# Shaping a minibinder for a bacterial nucleotidyl transferase domain

A leucine lies exposed one helical turn from two aspartates, making a greasy spot beside an acidic patch. This site belongs to the target, a bacterial polymerase nucleotidyl transferase domain-containing protein. All structures here, and all gains, losses and ties, are computed rather than measured.

Target sequence: MGRKRNLREVNDFLTDKENLALEELVRKIKGLFGTRVRRLVLYGSKVRGDFDEESDIDILVVLDKISDTERKEIWNFADDMILKHGILISPRVIDTEEMATKRRYGILFYREIEKNGMRL

Starting minibinder, 70 residues: PSPLARALEQVLADYRSDDPAAQQRALDELRRLMAEYGVNVPLSDEEIIRRPQVMRAIALLVRVDRRLQQ

Predicted complex (target, then binder):
């Protein structure tokens, strides 16, 4: 039986306001970084369904290259969602070399994201 | 925006600055706001642990502000 992942199931776990904040953040990241964005993935409790009212939204952001300044820009976009929507989004930001290394060494966390995460 | 919303904007701006004095003012103000509005989030002495606590406290206070504006 194949793995199922569809946007409707993820949307059912996110409130309308959470979806709005997440969509806005994704647009800002894609708008600033363009084709350098290789992956944007929702993971964690909002994909598993074991969240509560205080659960944050976990996302993985994979760029071709990343500087410390660019990492902070992504964190700042996420922090702005707190002020604008009251929605806590927690980005984990890595580059493609780190992702490839983590996958090659079989790091369980990144394998779980690749298997079960929802692409944004 | 409400006075609480303006205070939270300033707290976040100060906390994200590179100025340690501004960061301390943000933490002091955040503690005051939490006490005033009944929000209980511990703030660790360790920055790595404290940052997510700060963001959670701000998020909860934003939610309080929205209830007050109903």
């Amino acid at each position: 039986m194949g793995r199922k992942r569809n946007l409707r199931e993820v949307n059912d776990f996110l409130t309308d306001k959470e979806n709005l904040a997440l969509e806005e953040l994704v647009r800002k990241i894609k708008g600033l970084f363009g084709t350098r964005v290789r992956r944007l993935v929702l993971y964690g409790s909002k994909v598993r369904g074991d969240f509560d009212e205080e659960s944050d939204i976990d996302i993985l952001v994979v760029l071709d290259k990343i500087s410390d300044t660019e990492r902070k820009e992504i964190w700042n976009f996420a922090d702005d969602m707190i002020l604008k929507h009251g929605i806590l989004i927690s980005p984990r930001v890595i580059d493609t070399e780190e992702m490839a290394t983590k996958r090659r060494y079989g790091i369980l966390f990144y394998r779980e994201i690749e298997k079960n995460g929802m692409r944004l | 925006p409400s006075p609480l919303a303006r205070a939270l904007e300033q707290v976040l701006a100060d906390y994200r600055s590179d100025d340690p004095a501004a960061q301390q003012r943000a933490l002091d103000e955040l503690r005051r706001l939490m006490a005033e509005y009944g929000v209980n989030v511990p703030l660790s002495d360790e920055e790595i642990i404290r940052r997510p606590q700060v963001m959670r406290a701000i998020a909860l206070l934003v939610r309080v502000d929205r209830r007050l504006q109903q």

The binder's first helix sets Leu12 and Arg16 against the target helix bearing Asp79, Asp80 and Leu83. Its third helix reaches from there to the target's loops around Glu54 and Gly86. Each candidate is made from, and compared with, the best design so far, called the current lead. Edited residues are always the binder's.

## 1. Position 68

Is methionine in place of Leu68 beneficial, detrimental or neutral?

Neutral, by prediction. Neither side chain makes steady contact with the target from this end of the third helix, which probably explains the tie. The starting design remains the current lead.

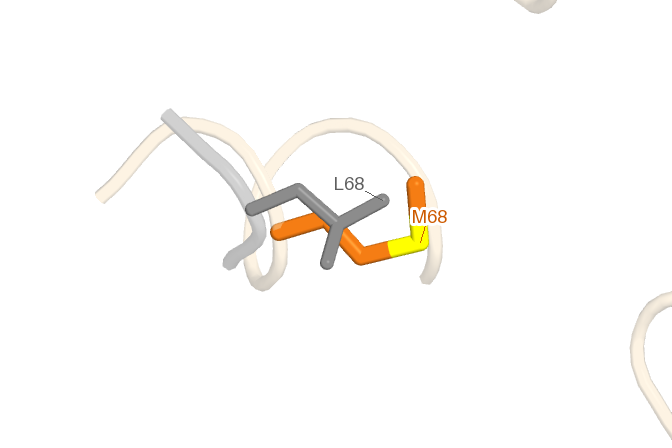
Methionine (orange) in place of Leu68 (gray), with no target residue (blue in other close-ups) near enough to draw. These views use one predicted model apiece and draw its polar contacts as dashes; the discussion ignores those that don't recur across predictions.

## 2. Positions 8, 51 and 63

How would alanine in place of both Leu8 and Arg51, with lysine in place of Arg63, change the interaction?

It is predicted to weaken. Position 51 loses its salt bridge to target Asp79, and the binder's unedited Arg16 lets go of target Asn76 and Asp80. Lys63 settles against target Gly86, while position 8 still only grazes target Leu83. Lost charge pairing is a plausible cause, though no edit is tested alone.

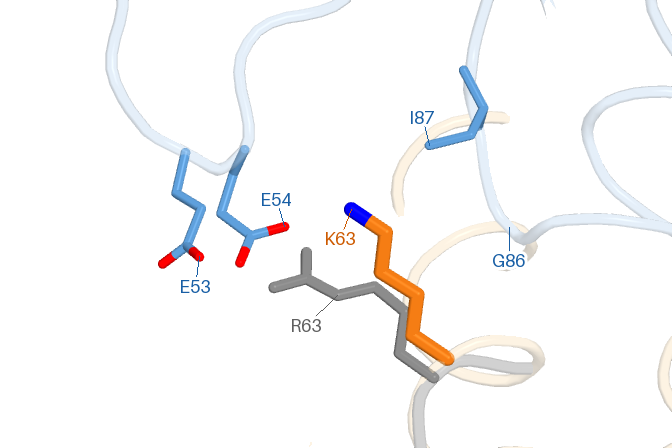
Lysine in place of Arg63, with target Glu53, Glu54, Gly86 and Ile87.

## 3. Position 16

In which direction does glutamate in place of Arg16 shift affinity?

Downward; predicted affinity drops. The arginine forms a salt bridge with target Asp80 and a hydrogen bond to the backbone of target Asn76. Glutamate makes neither and brings a negative charge near target Asp79, which also loses its contacts with binder Arg51 and Met55. Repulsion probably unsettles this patch.

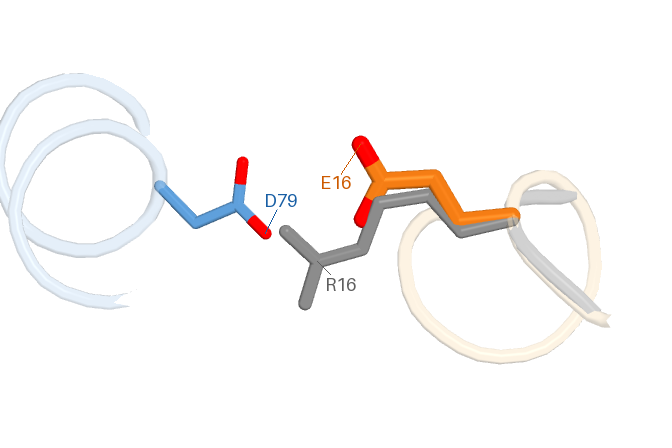
Glutamate in place of Arg16 near target Asp79, with the old binder laid onto the new pose.

## 4. Position 16

Does glutamine in place of Arg16 alter how well the binder holds on?

Yes, the modelled hold is reduced. Glutamine still rests against target Asn76, but the hydrogen bond and salt bridge are gone, and third-helix contacts rearrange. Since a neutral side chain also falls short, arginine's charge and reach seem useful in themselves.

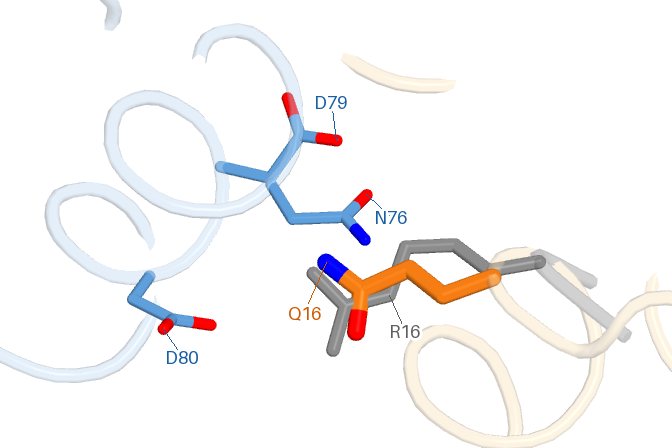
Glutamine in place of Arg16, with target Asn76, Asp79 and Asp80.

## 5. Position 12

Would you keep or drop the candidate with phenylalanine in place of Leu12?

Drop it; predicted binding suffers. The ring lies against target Asp79 and Leu83 as leucine does, while the hydrogen bond from binder Arg16 to target Asn76 shifts off the backbone. These contacts do not clearly explain the loss, though a rigid ring may fit less comfortably.

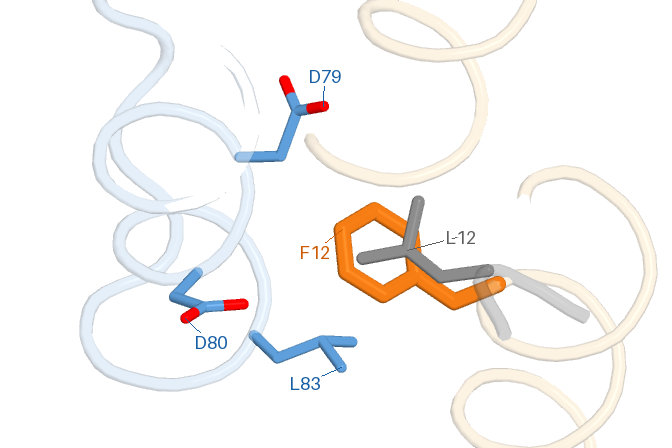
Phenylalanine in place of Leu12, with target Asp79, Asp80 and Leu83.

## 6. Position 56

Glutamine in place of Arg56: good idea or bad idea for binding?

Neither, really; computed binding holds about steady. Arginine hydrogen-bonds to the backbone of target Glu54 and leans on target Leu88. Glutamine gives up the leucine contact but makes its own hydrogen bond to that glutamate, which may compensate. The edit is not carried forward.

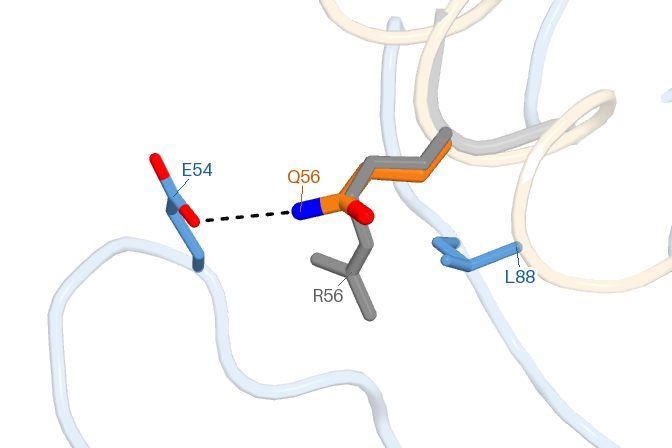
Glutamine in place of Arg56, with target Glu54 and Leu88.

## 7. Positions 8, 56 and 66

Are tyrosine in place of Leu8, serine in place of Arg56 and lysine in place of Arg66 together beneficial, detrimental or neutral?

Detrimental, by prediction. Tyr8 gains packing against target Leu83, but the short Ser56 loses the hydrogen bond to target Glu54 and scarcely reaches target Leu88. Lys66 keeps a hydrogen bond to the target backbone at Lys84 but loses the one at His85. These losses may outweigh the new packing, though blame cannot be assigned to one edit.

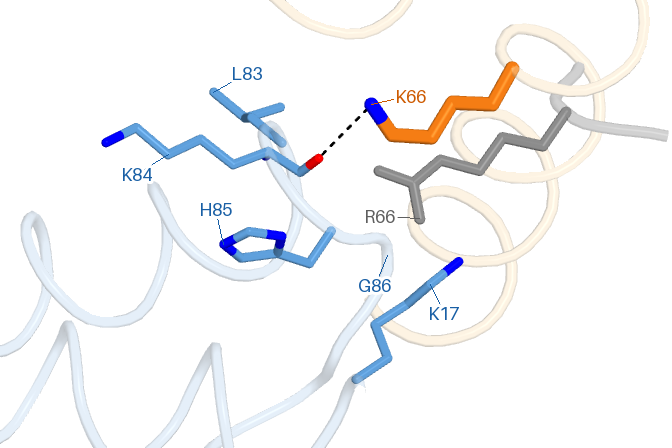
Lysine in place of Arg66, with target Lys17, Lys84, His85 and neighbors.

## 8. Positions 47, 52 and 58

How would proline in place of Glu47, methionine in place of Pro52 and leucine in place of Ile58 change the interaction?

It is predicted to strengthen, and all three edits enter the current lead. Their own contacts do not explain why: positions 47 and 52 have no steady target contact before or after, and Leu58 touches target Ile82 less than isoleucine does.

The gains appear elsewhere. Binder Leu60 meets target Glu54, binder Val62 meets target Leu83, and binder Arg63 hydrogen-bonds to the backbone of target Glu53. Proline generally suits the start of a helix better than its interior, so moving it may reseat the third helix, but no edit is isolated.

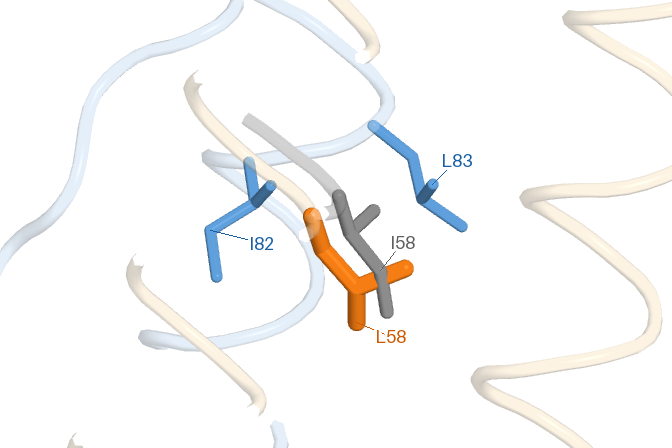
Leucine in place of Ile58, with target Ile82 and Leu83.

## 9. Position 12

Which way does isoleucine in place of Leu12 move affinity?

Downward; predicted affinity falls steeply. Isoleucine still contacts target Asp79 and Leu83, but binder Arg56 comes away from target Leu88, and binder Val62 from target Leu83. Isoleucine branches closer to the backbone than leucine, and that difference in shape may shift how the binder sits.

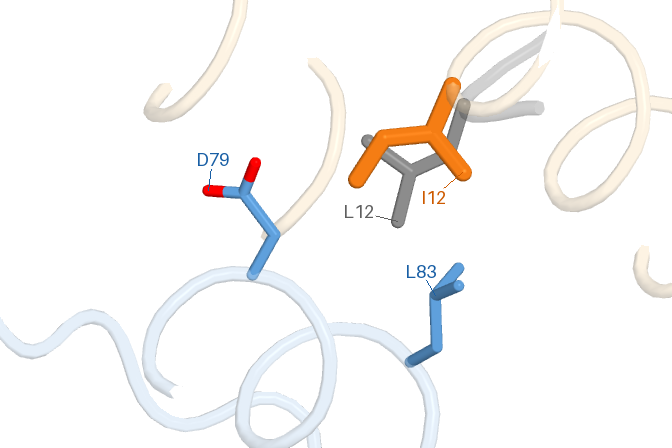
Isoleucine in place of Leu12, with target Asp79 and Leu83.

## 10. Positions 8, 55 and 56

Do tyrosine in place of Leu8, phenylalanine in place of Met55 and glutamine in place of Arg56 alter the binder's hold?

Yes, the predicted hold is greatly reduced. The binder cannot be placed reliably, so its new contacts are unknown. In the current lead, Met55 lies against target Asp79 and Ile82, where a stiff ring might not fit. Gln56 alone is tolerated in the starting design, so suspicion falls on the aromatic edits without singling out either.

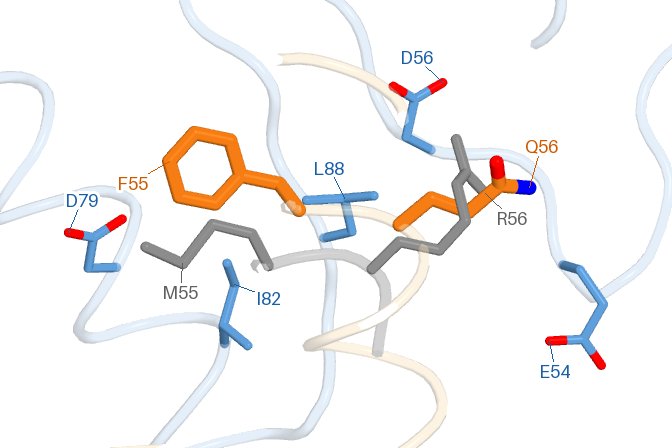
Phenylalanine in place of Met55 and glutamine in place of Arg56, with target Glu54, Asp56, Asp79, Ile82 and Leu88.

## 11. Position 12

Would you keep or drop glycine in place of Leu12?

Drop it; modelled binding suffers badly. With no side chain, this position loses its packing against target Asp79 and Leu83. Binder Leu60 also leaves target Glu54, and binder Arg63 loses its hydrogen bond to target Glu53. Glycine probably leaves a gap and may loosen the first helix.

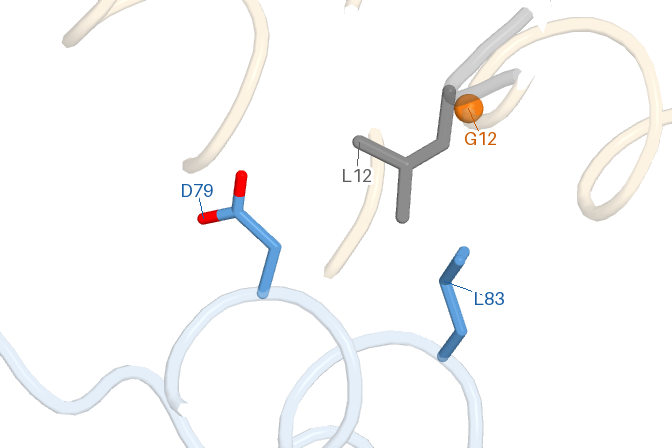
Glycine in place of Leu12, with target Asp79 and Leu83.

## 12. Position 5

Phenylalanine in place of Ala5: good idea or bad idea?

Good idea; predicted affinity rises. Alanine, early in the first helix, has no steady contact with the target, whereas the ring reaches target Leu83 without disturbing other contacts. Covering more of that hydrophobic side chain is the likely benefit. Phe5 joins the current lead.

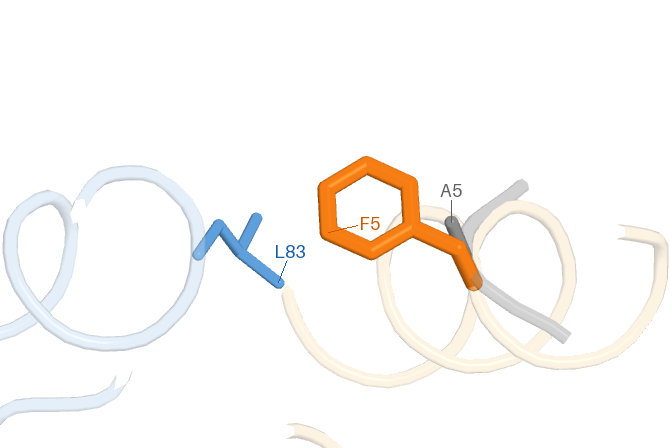
Phenylalanine in place of Ala5, with target Leu83.

## 13. Position 58

Is phenylalanine in place of Leu58 beneficial, detrimental or neutral?

Strongly detrimental, by prediction. Leucine only brushes target Ile82, while the ring presses against both that residue and target Leu83. However, binder Val62 and Arg63 lose their contacts with target Gly86. The extra bulk may wedge the third helix away from that loop.

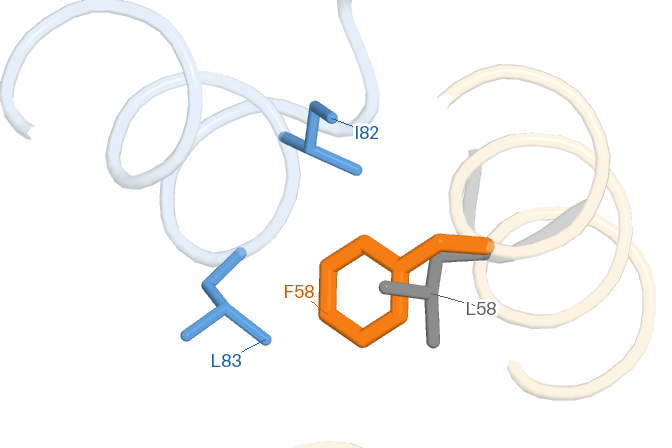
Phenylalanine in place of Leu58, with target Ile82 and Leu83.

## 14. Positions 8, 9 and 12

How would valine in place of Leu8, isoleucine in place of Glu9 and phenylalanine in place of Leu12 change the interaction?

It is expected to weaken greatly. Positions 8 and 9 only skim target Leu83 before and after, and Phe12 adds target Ile82 to leucine's contacts, so the contacts offer no explanation. Phe12 is unfavorable alone in the starting design, and valine and isoleucine, both weaker helix formers, may add to the cost.

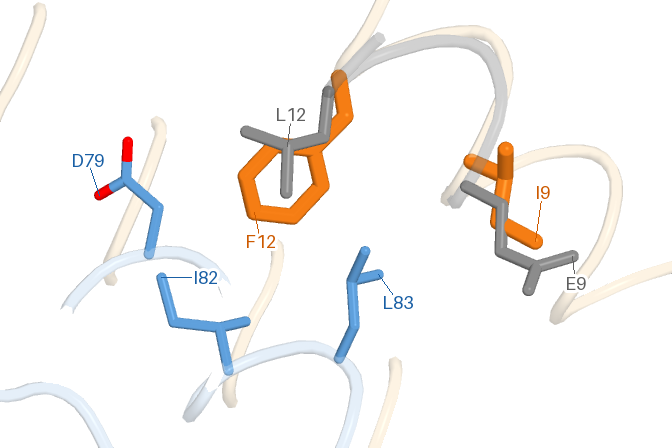
Phenylalanine in place of Leu12 and isoleucine in place of Glu9, with target Asp79, Ile82 and Leu83.

## 15. Position 55

In which direction does glutamate in place of Met55 shift affinity?

Downward; computed affinity drops sharply. Methionine rests against target Asp79 and Ile82. Glutamate keeps the isoleucine contact but sets its negative charge beside the aspartate, and binder Arg56 loses its hydrogen bond to the backbone of target Glu54. As at position 16, the acidic patch appears to repel another acid.

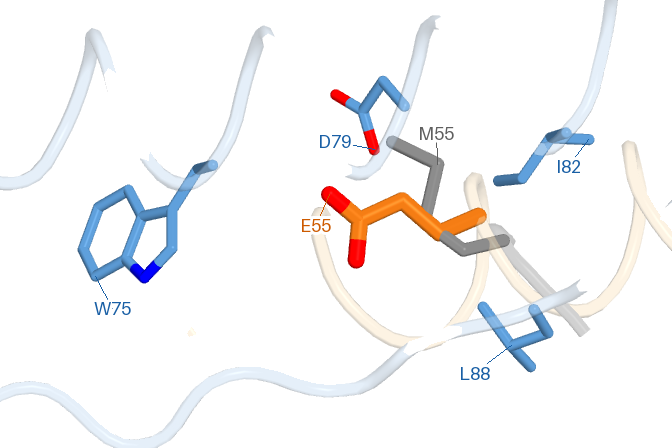
Glutamate in place of Met55, with target Trp75, Asp79, Ile82 and Leu88.

## 16. Position 59

Does phenylalanine in place of Ala59 alter how well the binder holds on?

Yes, the predicted hold becomes firmer, and Phe59 joins the current lead. Alanine hardly reaches target Ile82 and Leu88, whereas the ring spreads across target Glu54, Gly86, Ile87 and Leu88, apparently filling spare room. Binder Arg63 also gains a salt bridge with target Glu53. These gains seem to outweigh contacts lost from binder Val62 and Arg63 to target Gly86, and from binder Arg66 to target Lys84.

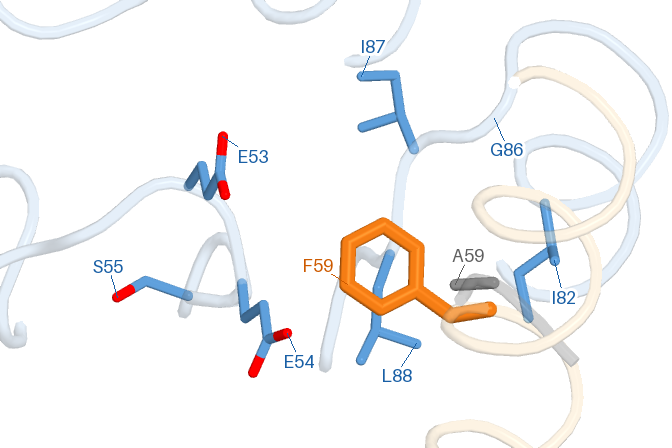
Phenylalanine in place of Ala59, with target Glu53, Glu54, Ser55, Ile82, Gly86, Ile87 and Leu88.

## What does this target want from a binder?

Candidate 16 is the best design overall and is predicted to bind far better than the start, with a confidently modelled interface. It carries Phe5, Pro47, Met52, Leu58 and Phe59.

Final sequence: PSPLFRALEQVLADYRSDDPAAQQRALDELRRLMAEYGVNVPLSDEPIIRRMQVMRALFLLVRVDRRLQQ

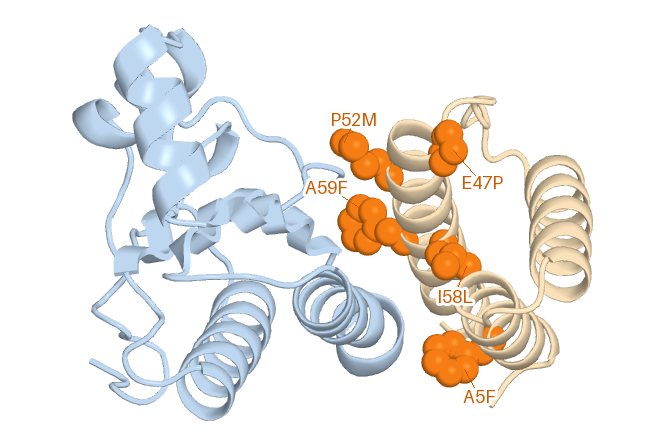
The final complex, with the target pale blue, the binder pale orange and side chains that differ from the start as orange spheres.

The predictions favor hydrophobic cover for target Ile82, Leu83 and Leu88, supplied by binder Leu12 and Met55 and by phenylalanines at positions 5 and 59. They also favor positive charge facing the target's acids: binder Arg16 pairs with target Asp80, binder Arg51 with target Asp79, and binder Arg63 with target Glu53, although only Arg16 is tested alone. Binder position 56 accepts either arginine or glutamine as a hydrogen-bonding partner.

They disfavor acids at binder positions 16 and 55, loss of the charge at 16, and every tested replacement for Leu12. Aromatic rings are favored where an alanine falls short of the target, at 5 and 59, but are best avoided in place of the leucines at 12 and 58, even when they add contacts.